# Reading an antibody interface on a Paramecium Alba-like protein

The target is a DNA/RNA-binding protein with an Alba-like domain, from Paramecium. Its site combines a hydrophobic helix face bordered by basic residues, a nearby strand and loop, and parts of both chain ends.

Target sequence: MDQKKKNPIDPKDKVFQLRGSAKPRTSYFVSKIFLKKFDEVEIHALGDAISGAVRCAETLQRQGLATIQKIETLTQQLENRQKVKIIVSLKVTPDGKRRINEEIKQ

The binder is an antibody Fv that starts as: VH: QVQLVQSGAEVKKPGASVKVSCKASGYTFTSYYIHWVRQAPGQGLEWMGYISAKSGKTNYHQNFKDRVTMTRDTSISTAYMELSRLRSDDTAVYYCARQLQDDDVNLPFDPWGQGTTVTVSS VL: DIVMSQSPSSLSASVGDRVTITCKSSQSLPESFENLASLAWYQQKPGKSPKLLIYWGRLRASGVPDRFSGSGSGTDFTLTISSLQPEDFATYYCQQSSKGTTFGQGTKLEIK

All structures and binding effects described here are computed, and none is measured. Binder residues carry H: for the heavy chain or L: for the light, numbered sequentially along each chain; target residues have no prefix. Each candidate makes one replacement in the parent sequence, meaning the best design so far.

## 1. L:p.Phe33Leu

Q: Can leucine stand in for this CDR-L1 aromatic?

A: Predicted affinity is about unchanged, and the parent sequence stays. L:Phe33 lies against Phe16, Leu18, Ala22, Thr26, Ser27 and Val30. Leucine reaches only Phe16, Leu18 and Val30, but these most hydrophobic partners apparently suffice in this setting.

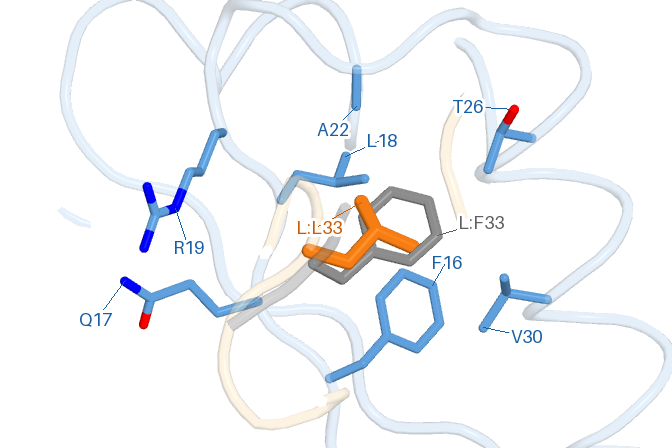
L:p.Phe33Leu near Phe16, Leu18 and Val30, with the old side chain gray, the new one orange and target residues blue. Throughout, dashed lines are the polar contacts of just the one model drawn; the discussion ignores those that don't recur across predictions.

## 2. H:p.Leu100Ser

Q: What happens when a CDR-H3 leucine becomes small and polar?

A: The candidate scores level with the parent sequence and is not kept. H:Leu100 rests on Phe29, whereas serine finds no lasting partner. H:Val105 and H:Leu107 also cover that ring, which may cushion the loss.

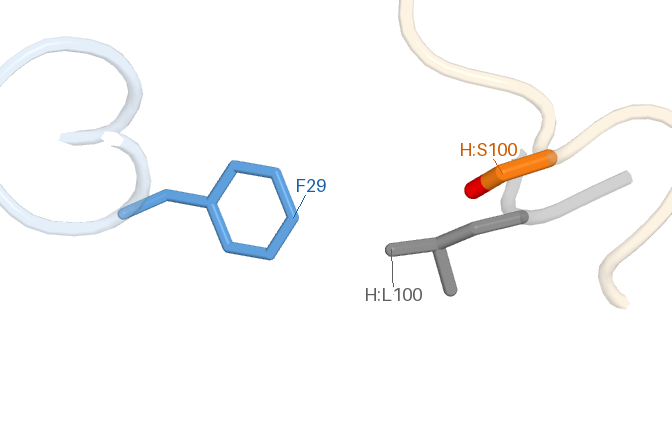
H:p.Leu100Ser beside target Phe29.

## 3. L:p.Arg60Gln

Q: Does it matter if this CDR-L2 position loses its charge?

A: Predicted affinity falls, so arginine stays. Its backbone hydrogen bond to Lys37 gives way to a glancing contact. L:Glu31 also loses its salt bridge to Arg19, although L:Arg58 gains one to Asp13. Since glutamine has the same backbone, the cause may be a shift in how the loop sits.

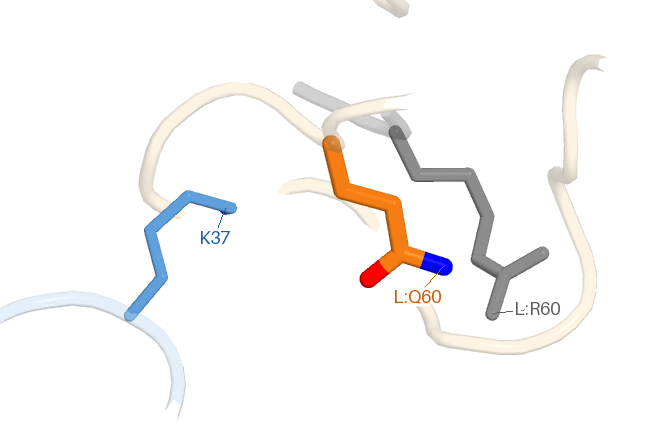
L:p.Arg60Gln beside target Lys37.

## 4. L:p.Leu36Pro

Q: How does proline fare at this point in CDR-L1?

A: The candidate is predicted to bind far more weakly and is dropped. L:Leu36 packs against Phe34, but the proline variant cannot be placed reliably on the target, so its contacts are unknown. Proline restricts the backbone and lacks an amide hydrogen, so it plausibly distorts the loop as well as removing leucine's packing.

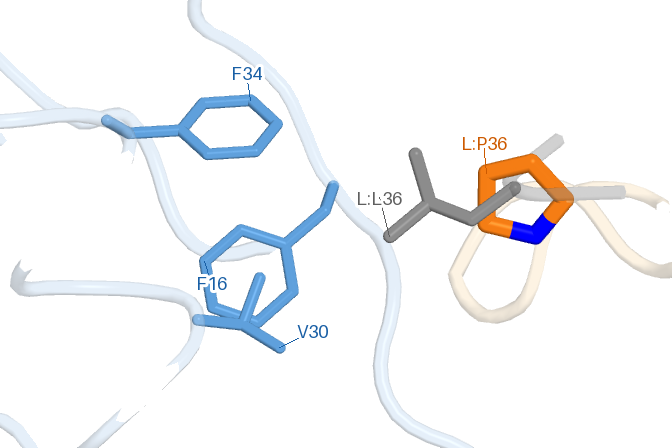
L:p.Leu36Pro laid onto the earlier design's pose, with target Phe16, Val30 and Phe34.

## 5. L:p.Pro30Asp

Q: And if an existing CDR-L1 proline becomes aspartate?

A: Predicted affinity rises, and this becomes the parent sequence. Proline has no steady partner, and aspartate only grazes Arg19. Elsewhere, H:Asp102 and H:Asp104 gain salt bridges to Arg25, while the latter loses its hydrogen bond to Thr26. L:Glu31 trades its Arg19 contacts for a backbone hydrogen bond to Ser21. A freer, more acidic loop may suit this basic edge, though the direct contact explains little.

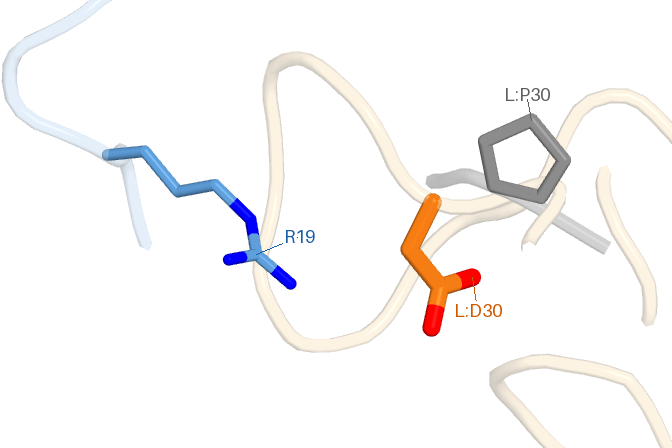
L:p.Pro30Asp beside target Arg19.

## 6. L:p.Glu31His

Q: What does histidine do in place of the neighbouring glutamate?

A: Predicted binding hardly moves, and glutamate stays. The position's backbone hydrogen bond switches from Ser21 to Arg19. L:Glu34 gains a hydrogen bond to Gln17, while L:Phe33 loses one to Arg19 and some packing on Phe16 and Phe29 disappears. These changes may cancel.

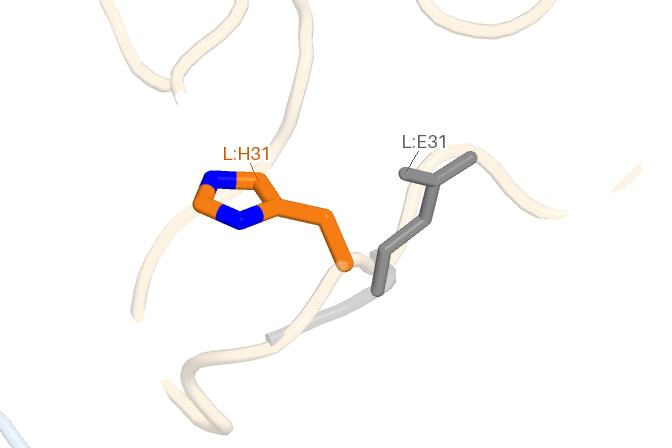
L:p.Glu31His, with no target residue close enough to draw.

## 7. H:p.Arg98Gln

Q: Suppose the arginine at the base of CDR-H3 becomes glutamine?

A: This candidate is expected to be a weaker binder and is set aside. Arginine brushes Lys105 and Gln106, while glutamine holds no contact. Both CDR-H3 salt bridges to Arg25 vanish, as does H:Val105 packing on Phe29, and the loop's aspartates make new bonds to Lys23 and Thr26. Arginine may therefore help position the loop.

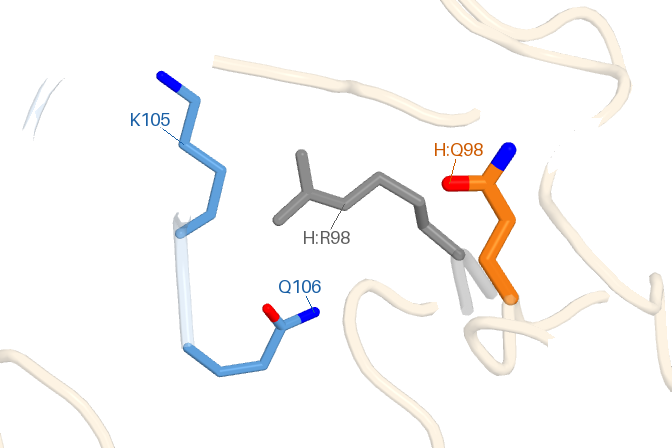
H:p.Arg98Gln near target Lys105 and Gln106.

## 8. H:p.Asp104Phe

Q: What comes of exchanging a CDR-H3 acid for an aromatic ring?

A: The two score about alike, so aspartate remains. It forms salt bridges with Lys23 and Arg25. Phenylalanine instead lies against Arg25 and Thr26, with a backbone hydrogen bond to Thr26, and H:Asp102 loses its own Arg25 bridge. Packing seems to compensate for the lost charge pairs.

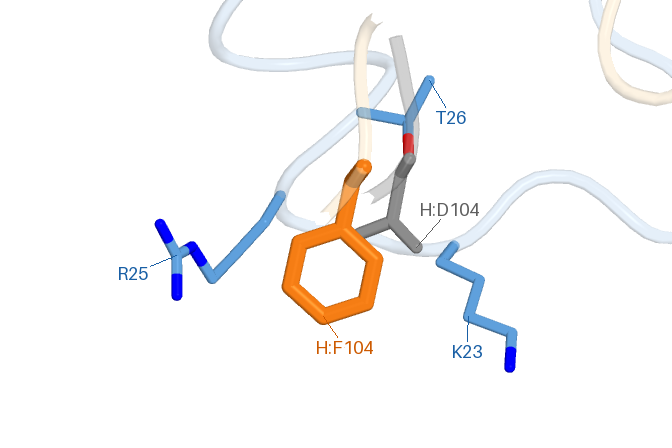
H:p.Asp104Phe among target Lys23, Arg25 and Thr26.

## 9. L:p.Phe33Leu

Q: How does this leucine fare now that CDR-L1 carries L:Asp30?

A: It is predicted to bind more weakly, and phenylalanine is retained. Leucine again contacts Phe16, Leu18 and Val30, but gives up Thr26 and a backbone hydrogen bond to Arg19. L:Glu31 also lets go of Ser21, and L:Leu36 of Phe16. Because the same replacement is neutral in candidate 1, the ring's value probably depends on the surrounding loop.

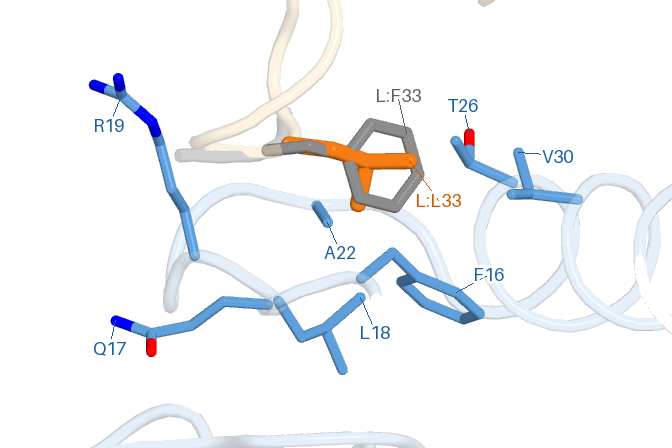
L:p.Phe33Leu with target Phe16, Leu18, Arg19, Thr26 and Val30.

## 10. L:p.Glu31Thr

Q: What about a short, branched, neutral residue at this CDR-L1 position?

A: The candidate scores above the parent sequence and takes its place. The backbone hydrogen bond moves from Ser21 to Arg19, but histidine does that too, so this alone cannot explain the result. L:Phe33 gains packing on Ala22, and H:Val2 and H:Tyr27 on Lys105, while CDR-H3 loses salt bridges to Lys23 and Arg25. Threonine may help indirectly, by changing how the Fv settles.

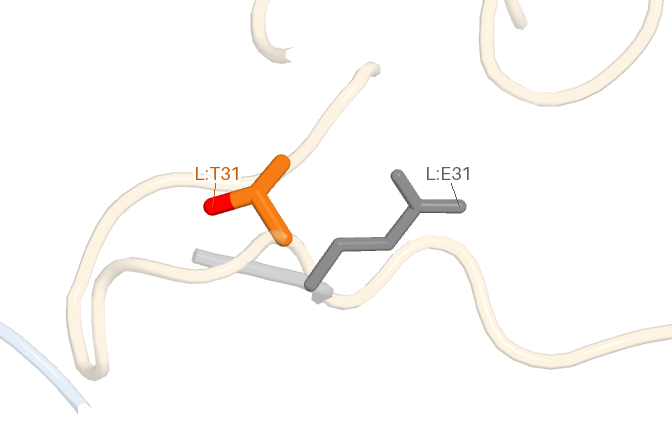
L:p.Glu31Thr, with no target residue within drawing range.

## 11. H:p.Leu100Tyr

Q: Does a larger, aromatic side chain here in CDR-H3 make a difference?

A: Predicted affinity holds steady, and leucine stays. Both residues rest on Phe29. H:Asp102 gains a hydrogen bond to Thr26, while H:Tyr27 leaves Lys105. Taken with the serine result, this suggests a permissive position.

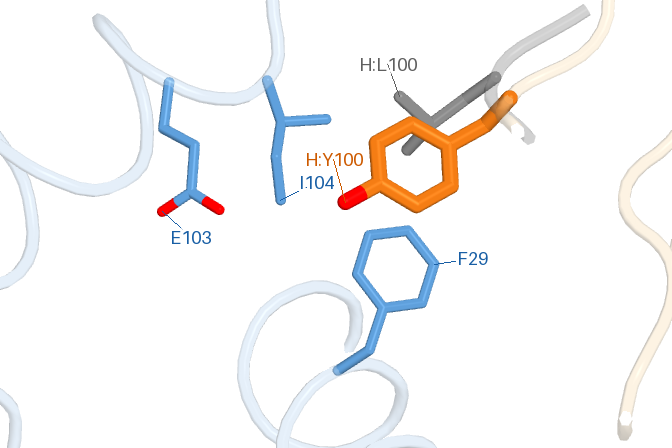
H:p.Leu100Tyr near target Phe29, Glu103 and Ile104.

## 12. L:p.Tyr55His

Q: What if the framework tyrosine beside CDR-L2 becomes histidine?

A: The candidate scores about the same and is not adopted. Tyrosine only skims Ile33 and Lys37, so probably little is lost when histidine makes no lasting contact. H:Asp102 regains its Arg25 salt bridge without a clear benefit.

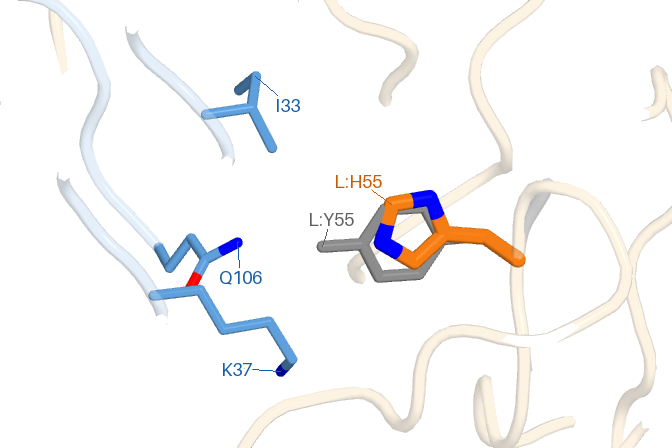
L:p.Tyr55His near target Ile33, Lys37 and Gln106.

## 13. L:p.Tyr55Glu

Q: Would an acid at the same position behave differently?

A: Expected binding is again similar, and tyrosine remains. Glutamate turns a marginal contact into a salt bridge with Lys37. The cost of drawing charged groups out of water may offset their attraction.

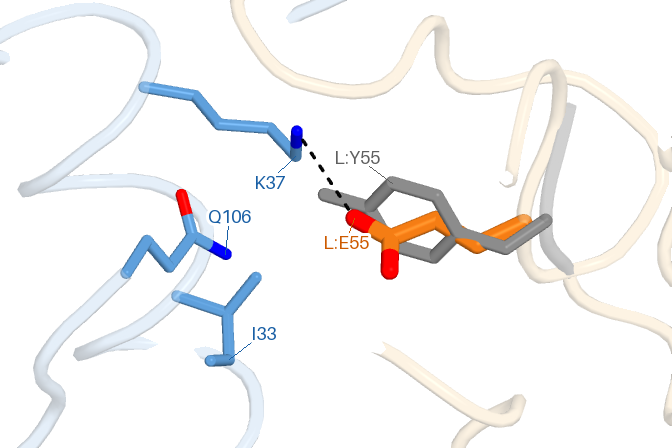
L:p.Tyr55Glu near target Ile33, Lys37 and Gln106.

## 14. L:p.Arg60Lys

Q: How does one basic residue compare with another in CDR-L2?

A: Lysine scores on a par with arginine, which stays. Both make the backbone hydrogen bond to Lys37, a contact that needs no particular side-chain group. H:Tyr27 loses its packing on Lys105 at no evident cost.

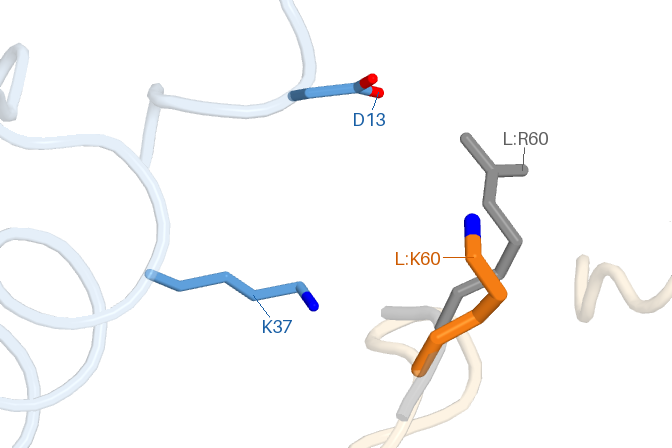
L:p.Arg60Lys with target Asp13 and Lys37.

## 15. H:p.Asp102His

Q: What follows when this CDR-H3 aspartate becomes histidine?

A: The candidate is predicted to bind more tightly and becomes the parent sequence. Aspartate packs against Phe29 alone, whereas histidine spans Arg25 and Phe29. H:Asp103 gains packing and a hydrogen bond with Thr26, and H:Val105 gains contact with Phe29. A flat imidazole can lie against both aromatic and guanidinium groups, which may seat the loop better on the helix.

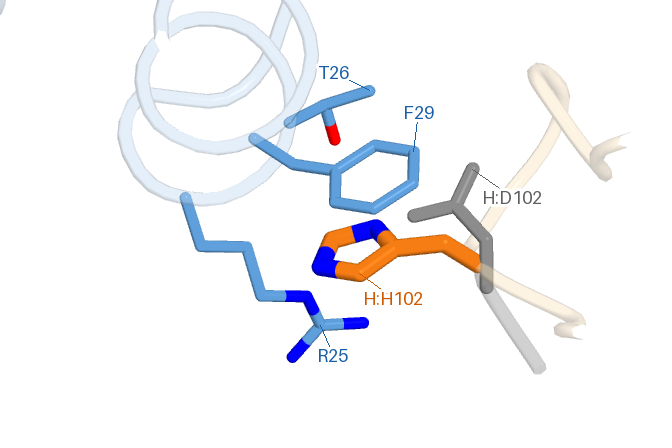
H:p.Asp102His with target Arg25, Thr26 and Phe29.

## 16. L:p.Glu34His

Q: How does an acid-to-histidine replacement fare here in CDR-L1?

A: Predicted affinity barely changes, so glutamate is kept. Both residues pair backbone to backbone with Gln17 and pack against Gln17 and Arg19. The Arg19 salt bridge becomes a hydrogen bond, and L:Leu59 loses Phe38. The preserved contacts may matter more than the charge.

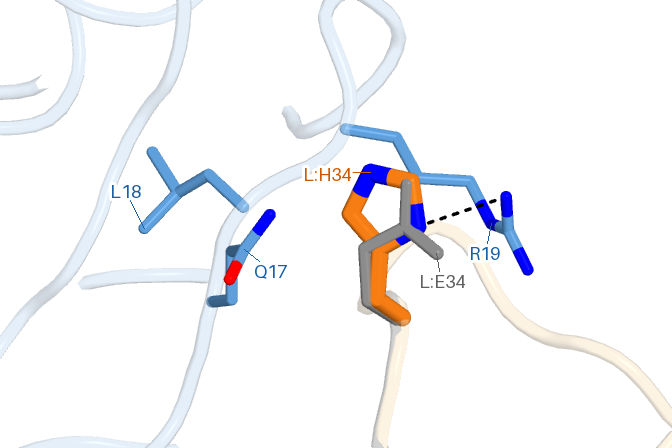
L:p.Glu34His alongside target Gln17, Leu18 and Arg19.

## 17. L:p.Ser32Tyr

Q: What happens when a small CDR-L1 serine grows into tyrosine?

A: It scores below the parent sequence, and serine stays. Both pair with the Arg19 backbone and pack against Ser21 and Ala22, so local contacts do not explain the drop. Farther off, H:His102 loses Arg25, H:Asp103 its Thr26 hydrogen bond and H:Tyr27 its Lys105 packing, although H:Asp104 gains polar contacts. The added bulk may shift the whole interface.

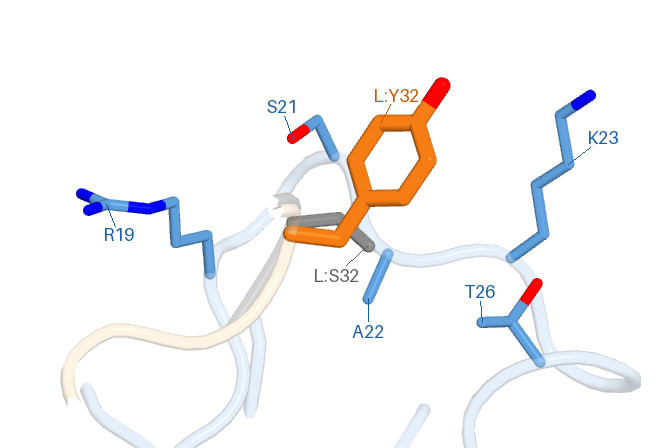
L:p.Ser32Tyr near target Arg19, Ser21 and Ala22.

## 18. L:p.Arg60Gln

Q: What does this CDR-L2 glutamine do in the present parent sequence?

A: Predicted binding is essentially unchanged, and arginine remains. Here glutamine keeps the backbone hydrogen bond to Lys37 that it loses in candidate 3. Together with the lysine result, this suggests that the bond matters more than the positive charge.

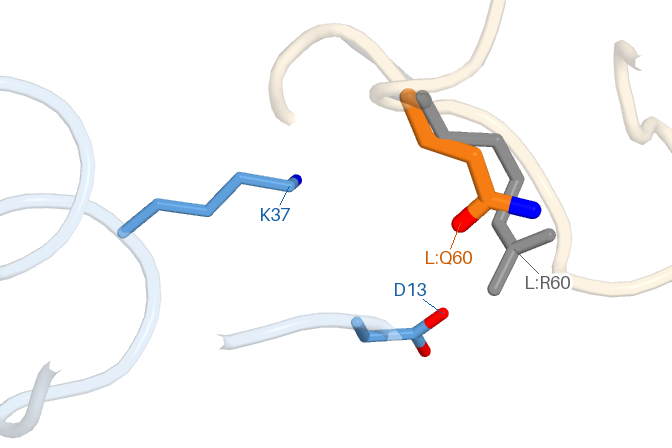
L:p.Arg60Gln with target Asp13 and Lys37.

## The resulting design

Candidate 15 is the overall best, carrying L:p.Pro30Asp, L:p.Glu31Thr and H:p.Asp102His. It scores far above the start, and its interface is predicted with confidence.

Final sequence: VH: QVQLVQSGAEVKKPGASVKVSCKASGYTFTSYYIHWVRQAPGQGLEWMGYISAKSGKTNYHQNFKDRVTMTRDTSISTAYMELSRLRSDDTAVYYCARQLQHDDVNLPFDPWGQGTTVTVSS VL: DIVMSQSPSSLSASVGDRVTITCKSSQSLDTSFENLASLAWYQQKPGKSPKLLIYWGRLRASGVPDRFSGSGSGTDFTLTISSLQPEDFATYYCQQSSKGTTFGQGTKLEIK

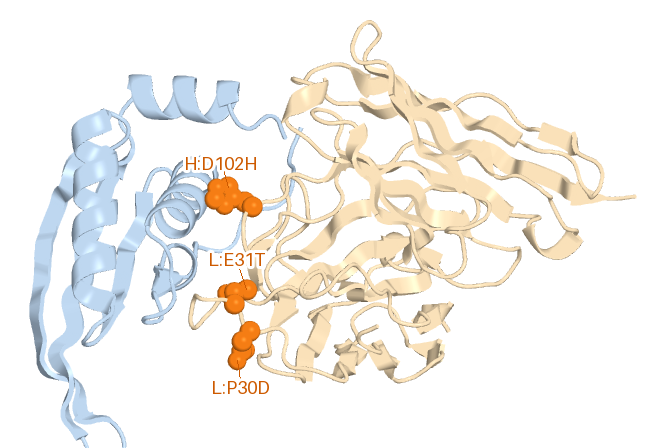
The whole final complex, with the target pale blue, the binder pale orange and side chains that differ from the start as orange spheres.

## What this target wants from a binder

The predictions favor hydrophobic cover for the helix face and adjoining strand. L:Phe33 fills the patch around Phe16, Leu18 and Val30, where an aromatic ring is the safer choice. L:Leu36, L:Trp56 and L:Leu59 surround Phe34, while H:Val105 and H:Leu107 cover Phe29; of these, only L:Leu36 is tested by replacement. Histidine is preferred to aspartate at H:102, where it reaches both Arg25 and Phe29.

They also favor a CDR-L1 that hydrogen-bonds to the target backbone at Val15, Gln17 and Arg19. The preferred loop has aspartate at L:30, salt-bridged to Arg19 in the final model, threonine at L:31 and a small serine at L:32. Elsewhere, they favor keeping H:Arg98 and the backbone bond from L:60 to Lys37.

The modelled results argue against proline at L:36 above all, and against tyrosine at L:32 and glutamine at H:98. Leucine at L:33 and glutamine at L:60 are risks that depend on context. H:100, H:104, L:34 and L:55 tolerate the replacements tried, and an extra salt bridge does not by itself ensure higher predicted affinity.